Side-chain replacements in a nanobody modelled against an ABC-type quaternary amine transporter

The starting design was a nanobody (VHH) of 115 residues that sat against an ABC-type quaternary amine transporter, or possibly a single domain of it, using all three CDR loops and part of its framework. All structures and binding effects described here were inferred by computation, and none was observed experimentally.

Target sequence: MTAVVEVENVTRVFAAARSSVTALDDVSLSVAPGEFVSLIGPSGCGKSTLLRLIADLDEPTSGTVSVFGKTARRARLDQDYGIAFQQAGLLPWRTVAANIGLPLELHKVPASARKSRVAELLALVGLEEFAGHYPDQLSGGMQQRVAIARALAEKPRLLLMDEPFGALDEMTRERMQTELVRLCAETGAAVVFVTHSIPEAVFLSDRVVVMTPRPGRVTRVIEVRLGPASDRGERLRESADFYATVTAVREALHGDGASLPVGVETR

Starting nanobody sequence: QVQLQESGGGLVQAGGSLRLSCAASGSISDIYFMTWYRQAPGKQREWVATMESDGTLFYASSVEGRFTLSRDNAKNTVYLQMNSLKPEDTAVYYCNLIQDGLEYWGQGTQVTVSS

Folding the sequences together gives this model.
């Protein structure tokens, strides 16, 4: 009863007229309240497919996905989580404020409550002066802050993020990572975060889930023991413990191809 | 699942008019955004106009006053009436639908405005 996300023995097969592709094979994963979990692996390992199944943007071939004890579909229809993707996906005809308030509007929250919440979110992401601006008047990093604020609008206890910083340069990415950790600490959200970056996964996460392709499988789960995420700043990236954890993840990604025993990591 | 099909593009002389259509097949939600974008060769895709499900209309400044959105709910079709066309309006025009957290795109229709 304590897991926010429960993925149990999920397989996803894409059938074509003359062949099939198994994208995920017998994948299990659980996410606790307030836990930050990253999915990492090479292209084609199914990490985005798994995120899509959790978000009810796709349906498993077999196995089950539960979000807050509900089916993934019920959780999506109830709008129980926020989503942020690599493209900010802002509505260009709407102001920053109207973009941030969109989930509240879709859930029919009264206008006065929406206005108040949007003001809080603008302050949270440091964009108070830009409330009336449009997306084309913002830098890419600012647009991403708006997208993150929008994902937080309904105070979700779960965030689903697919390479949200993938197009940013290294310095901007590191700053956004620090801001994300701060925002998640303030809101208490659990996070499922897809990335190709090992340092990013280690910096942000309580656990790093390593996946391998053909078909996508969870091969290793690495606990990150670097203290509370809220205490993770620039100096952490220089520490011996950080590099040791990065090395452990790198080694798990570049393993000799041997499969781990069934049930390597369950909740 | 929704599919979008644009039509109505073509070649027209400057000052002329065209009407683009975007027909949607499949289930349409109570809350949606139907948008036209355009992309000229070598340029980034540019927002043109949006109809929100409540009928509210938005236009980019470059087309406001010249382009008009309308819809026919019986046919699940949105129209873009393009008047006073200029050579800079030459582009592939794409229909876009956002509903239920999903984004759908048409394949585009070519509009060419000759001087």
């Amino acid at each position: 009863m304590t897991a926010v996300v429960e993925v149990e023995n999920v397989t996803r097969v894409f059938a074509a007229a003359r062949s099939s592709v198994t994208a995920l094979d017998d994948v299990s994963l659980s996410v606790a309240p307030g836990e930050f979990v990253s999915l990492i692996g090479p292209s084609g390992c199914g990490k985005s497919t798994l995120l899509r199944l959790i978000a009810d943007l796709d349906e498993p071939t077999s196995g089950t996905v539960s979000v807050f004890g509900k089916t993934a579909r019920r959780a999506r229809l109830d709008q129980d989580y926020g989503i942020a993707f690599q493209q900010a996906g802002l509505l260009p005809w709407r102001t920053v404020a109207a973009n941030i308030g969109l989930p509240l509007e879709l859930h029919k929250v009264p206008a006065s409550a929406r206005k108040s919440r949007v003001a809080e979110l603008l302050a949270l992401v440091g964009l108070e002066e830009f409330a009336g601006h449009y997306p084309d008047q913002l830098s890419g990093g600012m647009q991403q802050r708006v997208a993150i604020a929008r994902a937080l609008a309904e105070k979700p206890r779960l965030l689903l993020m697919d390479e949200p910083f993938g197009a940013l340069d290294e310095m901007t990415r590191e700053r956004m990572q620090t801001e994300l950790v701060r925002l998640c600490a303030e809101t208490g959200a659990a996070v499922v975060f897809v990335t190709h970056s090992i340092p990013e996964a280690v910096f942000l996460s309580d656990r790093v889930v390593v996946m391998t392709p053909r078909p996508g499988r969870v091969t290793r789960v690495i606990e990150v023991r670097l203290g509370p995420a809220s205490d993770r700043g620039e100096r952490l990236r220089e520490s011996a413990d950080f590099y040791a954890t990065v090395t452990a993840v790198r080694e798990a990604l570049h393993g000799d191809g041997a499969s781990l025993p069934v049930g390597v990591e369950t909740r | 699942q929704v599919q979008l099909q644009e039509s109505g593009g073509g070649l027209v002389q400057a000052g002329g008019s065209l009407r683009l259509s975007c027909a949607a097949s499949g289930s349409i939600s109570d809350i949606y955004f139907m948008t036209w974008y355009r992309q000229a060769p070598g340029k980034q895709r540019e927002w043109v106009a949006t109809m929100e499900s409540d009928g509210t209309l938005f236009y980019a400044s470059s087309v406001e006053g010249r382009f008009t959105l309308s819809r026919d709910n019986a046919k699940n079709t949105v129209y873009l009436q393009m008047n006073s066309l200029k050579p800079e309006d030459t582009a592939v025009y794409y229909c876009n639908l956002i509903q239920d957290g999903l984004e759908y795109w048409g394949q585009g229709t070519q509009v060419t405005v000759s001087s």

Residues were numbered sequentially along each chain, without an antibody numbering scheme. The binder's F33 (CDR1), W47 (framework), and T50, E52 and F58 (CDR2) gathered around W93, on a loop of the target. Nearby, the binder's I31 rested on the target's helical L106, while in CDR3 the binder's L102 lay against the target's L57. Each step made replacements in the baseline, meaning the best design up to that point.

Step 1 combined E52V and F58H in CDR2. E52 had made a hydrogen bond to the target's W93 and a salt bridge with its R94, and F58 had packed against W93. Here the replacements were predicted to lower binding sharply, and the baseline was kept. No reliable binding arrangement emerged. Valine could supply neither polar interaction, and histidine offered a smaller, more polar ring, so either change could have been responsible.

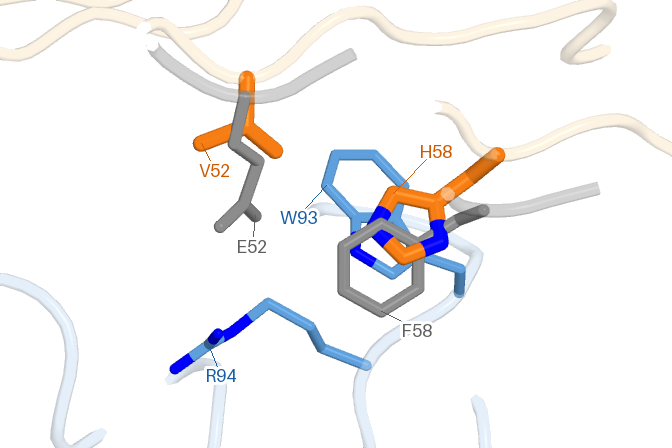
E52V and F58H beside the target's W93 and R94, with old side chains in gray, new ones in orange and target residues in blue. In every panel, a dashed line is a polar contact in that particular model; a bond that most other predictions lack is treated as absent in the text.

Step 2 made the replacement D100H in CDR3, where the aspartate had only grazed the target's R76. Under D100H, the modelled interface became neither appreciably stronger nor weaker, and the baseline stood. H100 formed a backbone hydrogen bond to R76 and packed against the neighbouring helical residue L77. These added contacts may have been offset by the loss of a negative charge near the arginine.

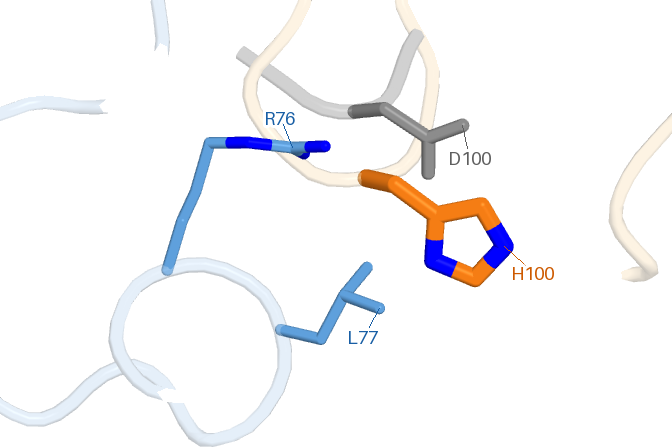
D100H with the target's R76 and L77.

Step 3 combined I98L, D100H and L102R in CDR3. I98 had lightly brushed the target's L91, D100 had grazed its R76, and the binder's L102 had rested on its L57. Bearing these replacements, the binder was predicted to bind more strongly, and all three entered the baseline. L98 still only brushed L91, H100 again engaged R76 and L77, and R102 packed against R76 despite their shared positive charge. Arginines can stack through their flat ends, which may have made that pairing tolerable. Since D100H alone had been neutral, the gain probably required at least one of the other replacements.

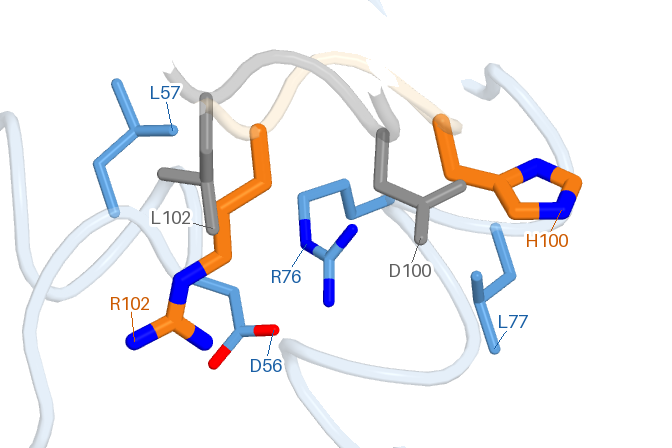
L102R and D100H with the target's D56, L57, R76 and L77.

Step 4 combined F33S, E52R and F58I. F33 had packed against the target's L91, W93 and L102, E52 had bonded to W93 and R94, and F58 had leaned on W93. This variant was expected to bind far less strongly and was set aside. It could not be placed on the target with confidence. Two aromatic rings had been removed from around W93 and a positive charge introduced near R94, any of which might have disrupted the site.

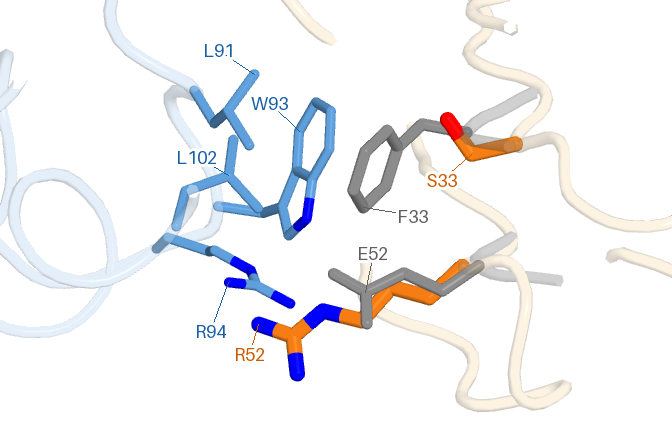
E52R and F33S, overlaid on the earlier design's pose, with the target's L91, W93, R94 and L102.

Step 5 made the replacement H100W. The histidine had contacted the target's L77 and formed a backbone hydrogen bond to its R76. Here the replacement lowered predicted binding, so histidine stayed. W100 kept both interactions, and the contacts therefore did not explain the loss. The larger ring may simply have been harder to accommodate beside the helix.

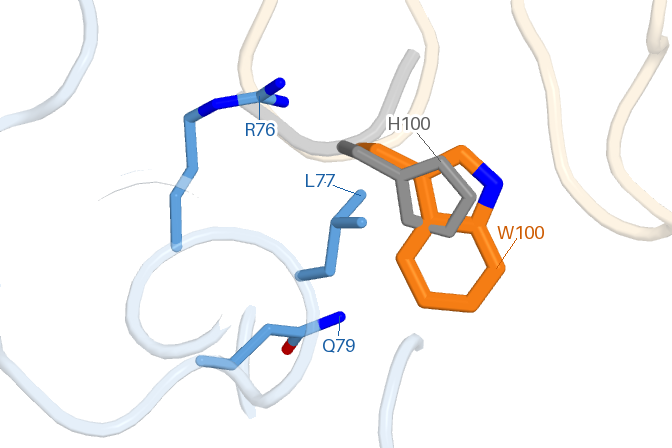
H100W with the target's R76, L77 and Q79.

Step 6 paired T35F in CDR1 with H100N. T35 had lain at the very edge of the target's W93, and H100 had engaged its R76 and L77. Under these replacements, the computed interface became much weaker, and neither was retained. The model gave no dependable pose. A phenyl ring in place of the small threonine could have crowded W93, although the effect of asparagine was not separated out.

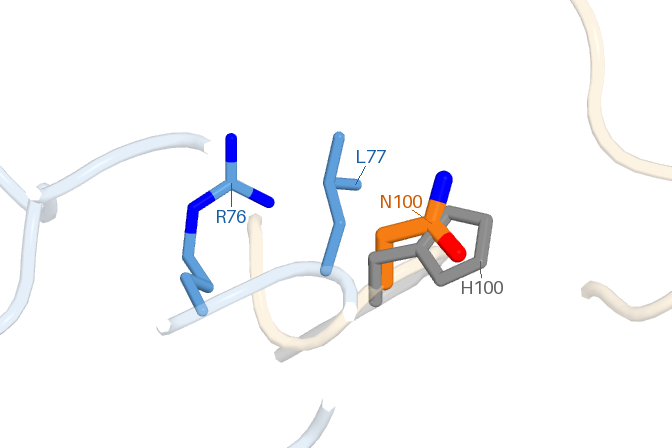
H100N, overlaid on the earlier design's pose, with the target's R76 and L77.

Step 7 made the replacement H100Q, exchanging the ring that had rested on the target's L77 at the position whose backbone bond reached R76. Bearing Q100, the binder was modelled as binding more strongly, and it became the baseline. Glutamine made the same contacts as histidine and tryptophan, so these again left the difference unexplained. A flexible, uncharged polar side chain perhaps fitted the helix surface more easily than either ring.

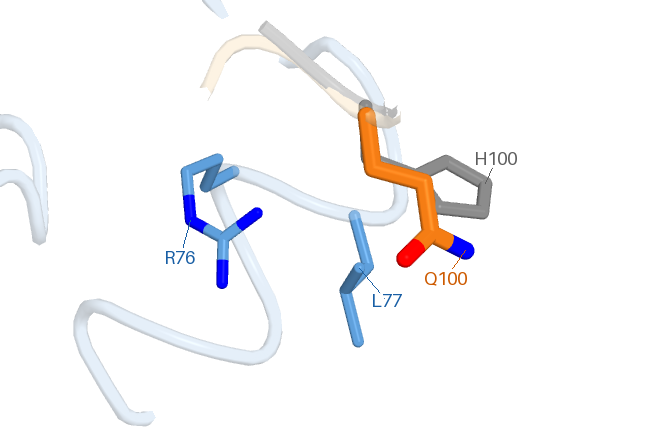
H100Q with the target's R76 and L77.

Step 8 made the replacement F33I in CDR1, where the phenyl ring had packed against the target's L91, W93 and L102. The F33I variant was predicted to bind less strongly and was not carried forward. I33 only skimmed those residues and R94, and the binder shifted. Its I31 moved from the target's L106 to E105 and K108, its T35 settled against W93, and its Q100 lost hold of both R76 and L77. The shorter, branched side chain apparently could not support the original seating, with consequences as far away as CDR3.

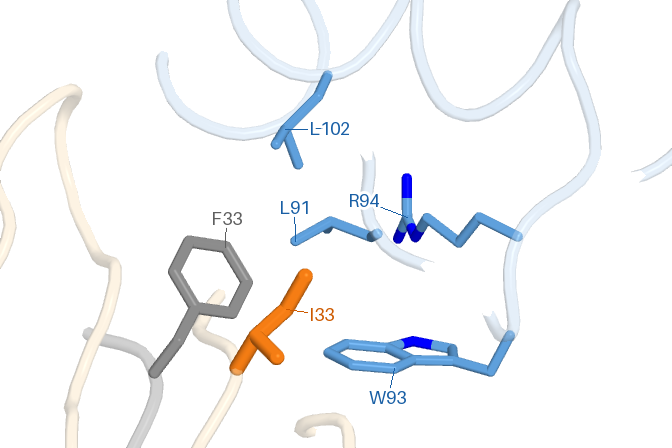
F33I with the target's L91, W93, R94 and L102.

Step 9 combined F33W, E52P and R102K. F33 had covered the target's L91, W93 and L102, and E52 had bonded to W93 and R94. The binder's R102, in this baseline, had hydrogen-bonded to the backbone of the target's D56 and lain against L57 and R76. Here predicted binding fell steeply, and the baseline was unchanged. No trustworthy complex was obtained. Proline removed the carboxylate and could have distorted CDR2, but the bulkier tryptophan or the lysine might also have contributed.

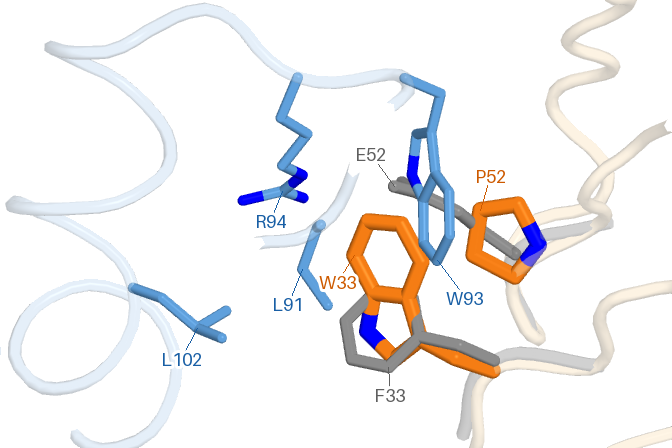
F33W and E52P, overlaid on the earlier design's pose, with the target's L91, W93, R94 and L102.

Step 10 paired T50L in CDR2 with R102K. T50 had packed against the target's W93, and R102 had reached its D56, L57 and R76. Under this pair, the interface was predicted to become far weaker, and both replacements were dropped. The binder's position was left uncertain. Leucine may have been too large beside W93, while lysine kept arginine's charge without its flat, hydrogen-bonding end. Neither was tested alone.

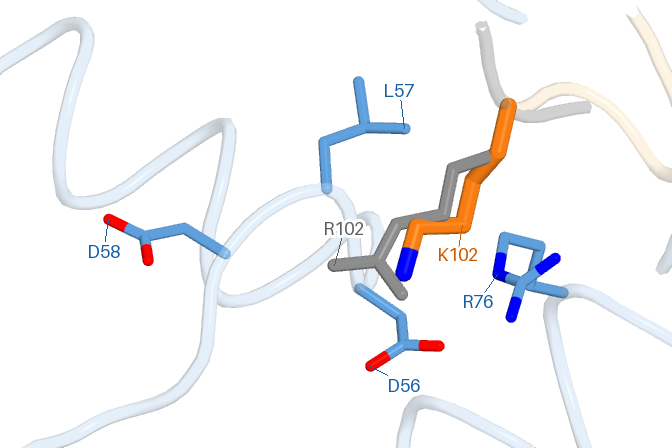
R102K, overlaid on the earlier design's pose, with the target's D56, L57, D58 and R76.

Step 11 paired F33Y with G101R in CDR3. F33 had packed against the target's L91, W93 and L102, whereas G101 had scarcely reached its L57. Bearing both replacements, the binder was expected to bind more strongly, and they joined the baseline. Y33 packed only against W93. R101 hydrogen-bonded to the backbone of the target's Y81 and lay along Y81 and the strand residue I83, while the binder's R102 gained packing against D56. The long arginine plausibly helped by reaching surface unavailable to glycine, but its share could not be separated from that of tyrosine.

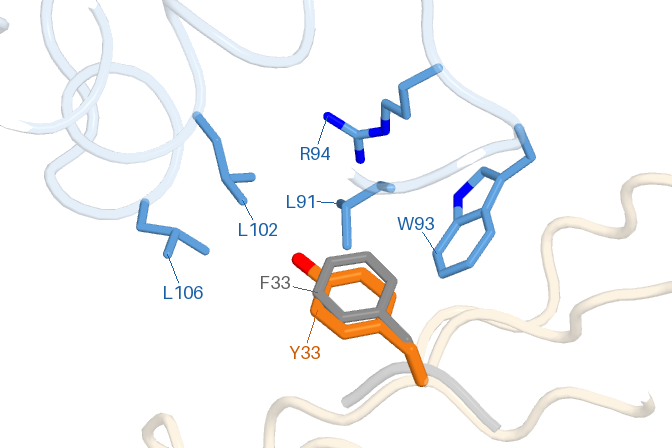
F33Y with the target's L91, W93, R94, L102 and L106.

Step 12 paired Y33M with R101V. Y33 had rested on the target's W93, and R101 had engaged its Y81 and I83. This variant probably bound less strongly, according to the model, and the baseline was retained. M33 packed against the target's L91, W93 and L102, much as phenylalanine had. V101 touched L57 and R76 instead of Y81 and I83, and R102 lost its packing against D56. The lost reach of CDR3 was a likely cause, though removal of the aromatic ring may also have mattered.

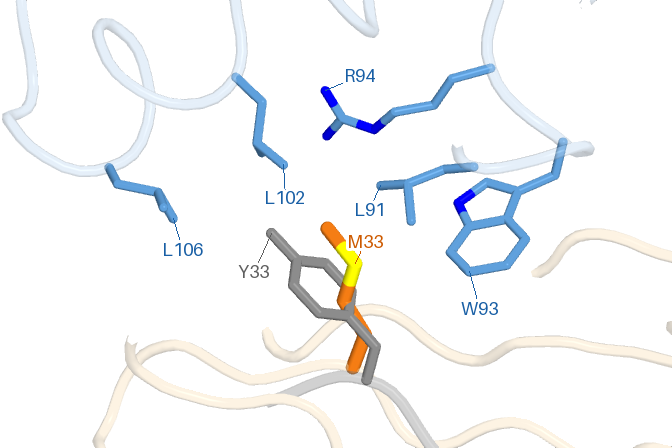
Y33M with the target's L91, W93, R94, L102 and L106.

Step 13 combined E52Q, Q100I and R102Q. E52 had bonded to the target's W93 and R94, and Q100 had engaged its R76 and L77. R102 had packed against R76 and held D56 through both a salt bridge and a hydrogen bond to its backbone. Here the replacements greatly lowered computed binding, and none was adopted. No convincing pose was found. The neutral glutamines could not form the salt bridges at either end of the interface, a plausible explanation, although isoleucine could have added to the loss.

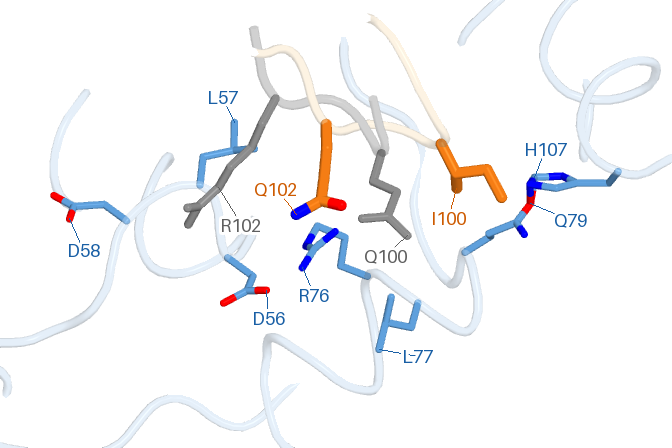
R102Q and Q100I with the target's D56, L57, R76 and L77.

Step 14 made the replacement E52W, removing the glutamate that had hydrogen-bonded to the target's W93 and paired with its R94. Under E52W, the predicted interface became much weaker, and glutamate was kept. The binder could not be positioned reliably. Changing this position alone was thus enough to upset the modelled complex, presumably through the lost carboxylate, the added bulk or both. Earlier variants with valine, arginine, proline or glutamine here had fared similarly, though always alongside other replacements.

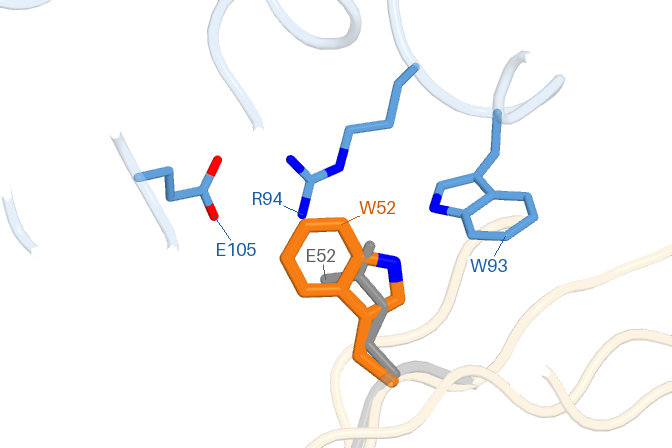
E52W, overlaid on the earlier design's pose, with the target's W93, R94 and E105.

The best design overall came from step 11 and differed from the start by F33Y, I98L, D100Q, G101R and L102R. It was predicted to bind far better than the starting design, with a confidently modelled interface.

Final nanobody sequence: QVQLQESGGGLVQAGGSLRLSCAASGSISDIYYMTWYRQAPGKQREWVATMESDGTLFYASSVEGRFTLSRDNAKNTVYLQMNSLKPEDTAVYYCNLLQQRREYWGQGTQVTVSS

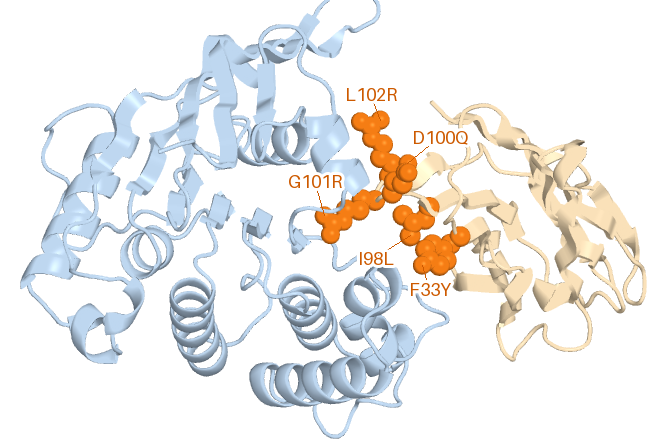
The whole final complex, with the target in pale blue, the binder in pale orange and the side chains that differ from the start as orange spheres.

Taken together, the predictions favored a binder that enclosed the target's W93 with W47, T50, F58 and an aromatic residue at position 33, either phenylalanine or tyrosine, while I31 rested on the target's L106. They consistently favored glutamate at position 52, bridging W93 and R94. In CDR3, they favored glutamine at position 100 against the target's R76 and L77, and the best design carried arginines at 101, reaching Y81 and I83, and at 102, pairing with D56. They argued against isoleucine at 33, tryptophan at 100 and giving up E52. More tentatively, because these changes were made only in combination, they also disfavored larger side chains at 35 and 50, and the loss of F58 or either CDR3 arginine.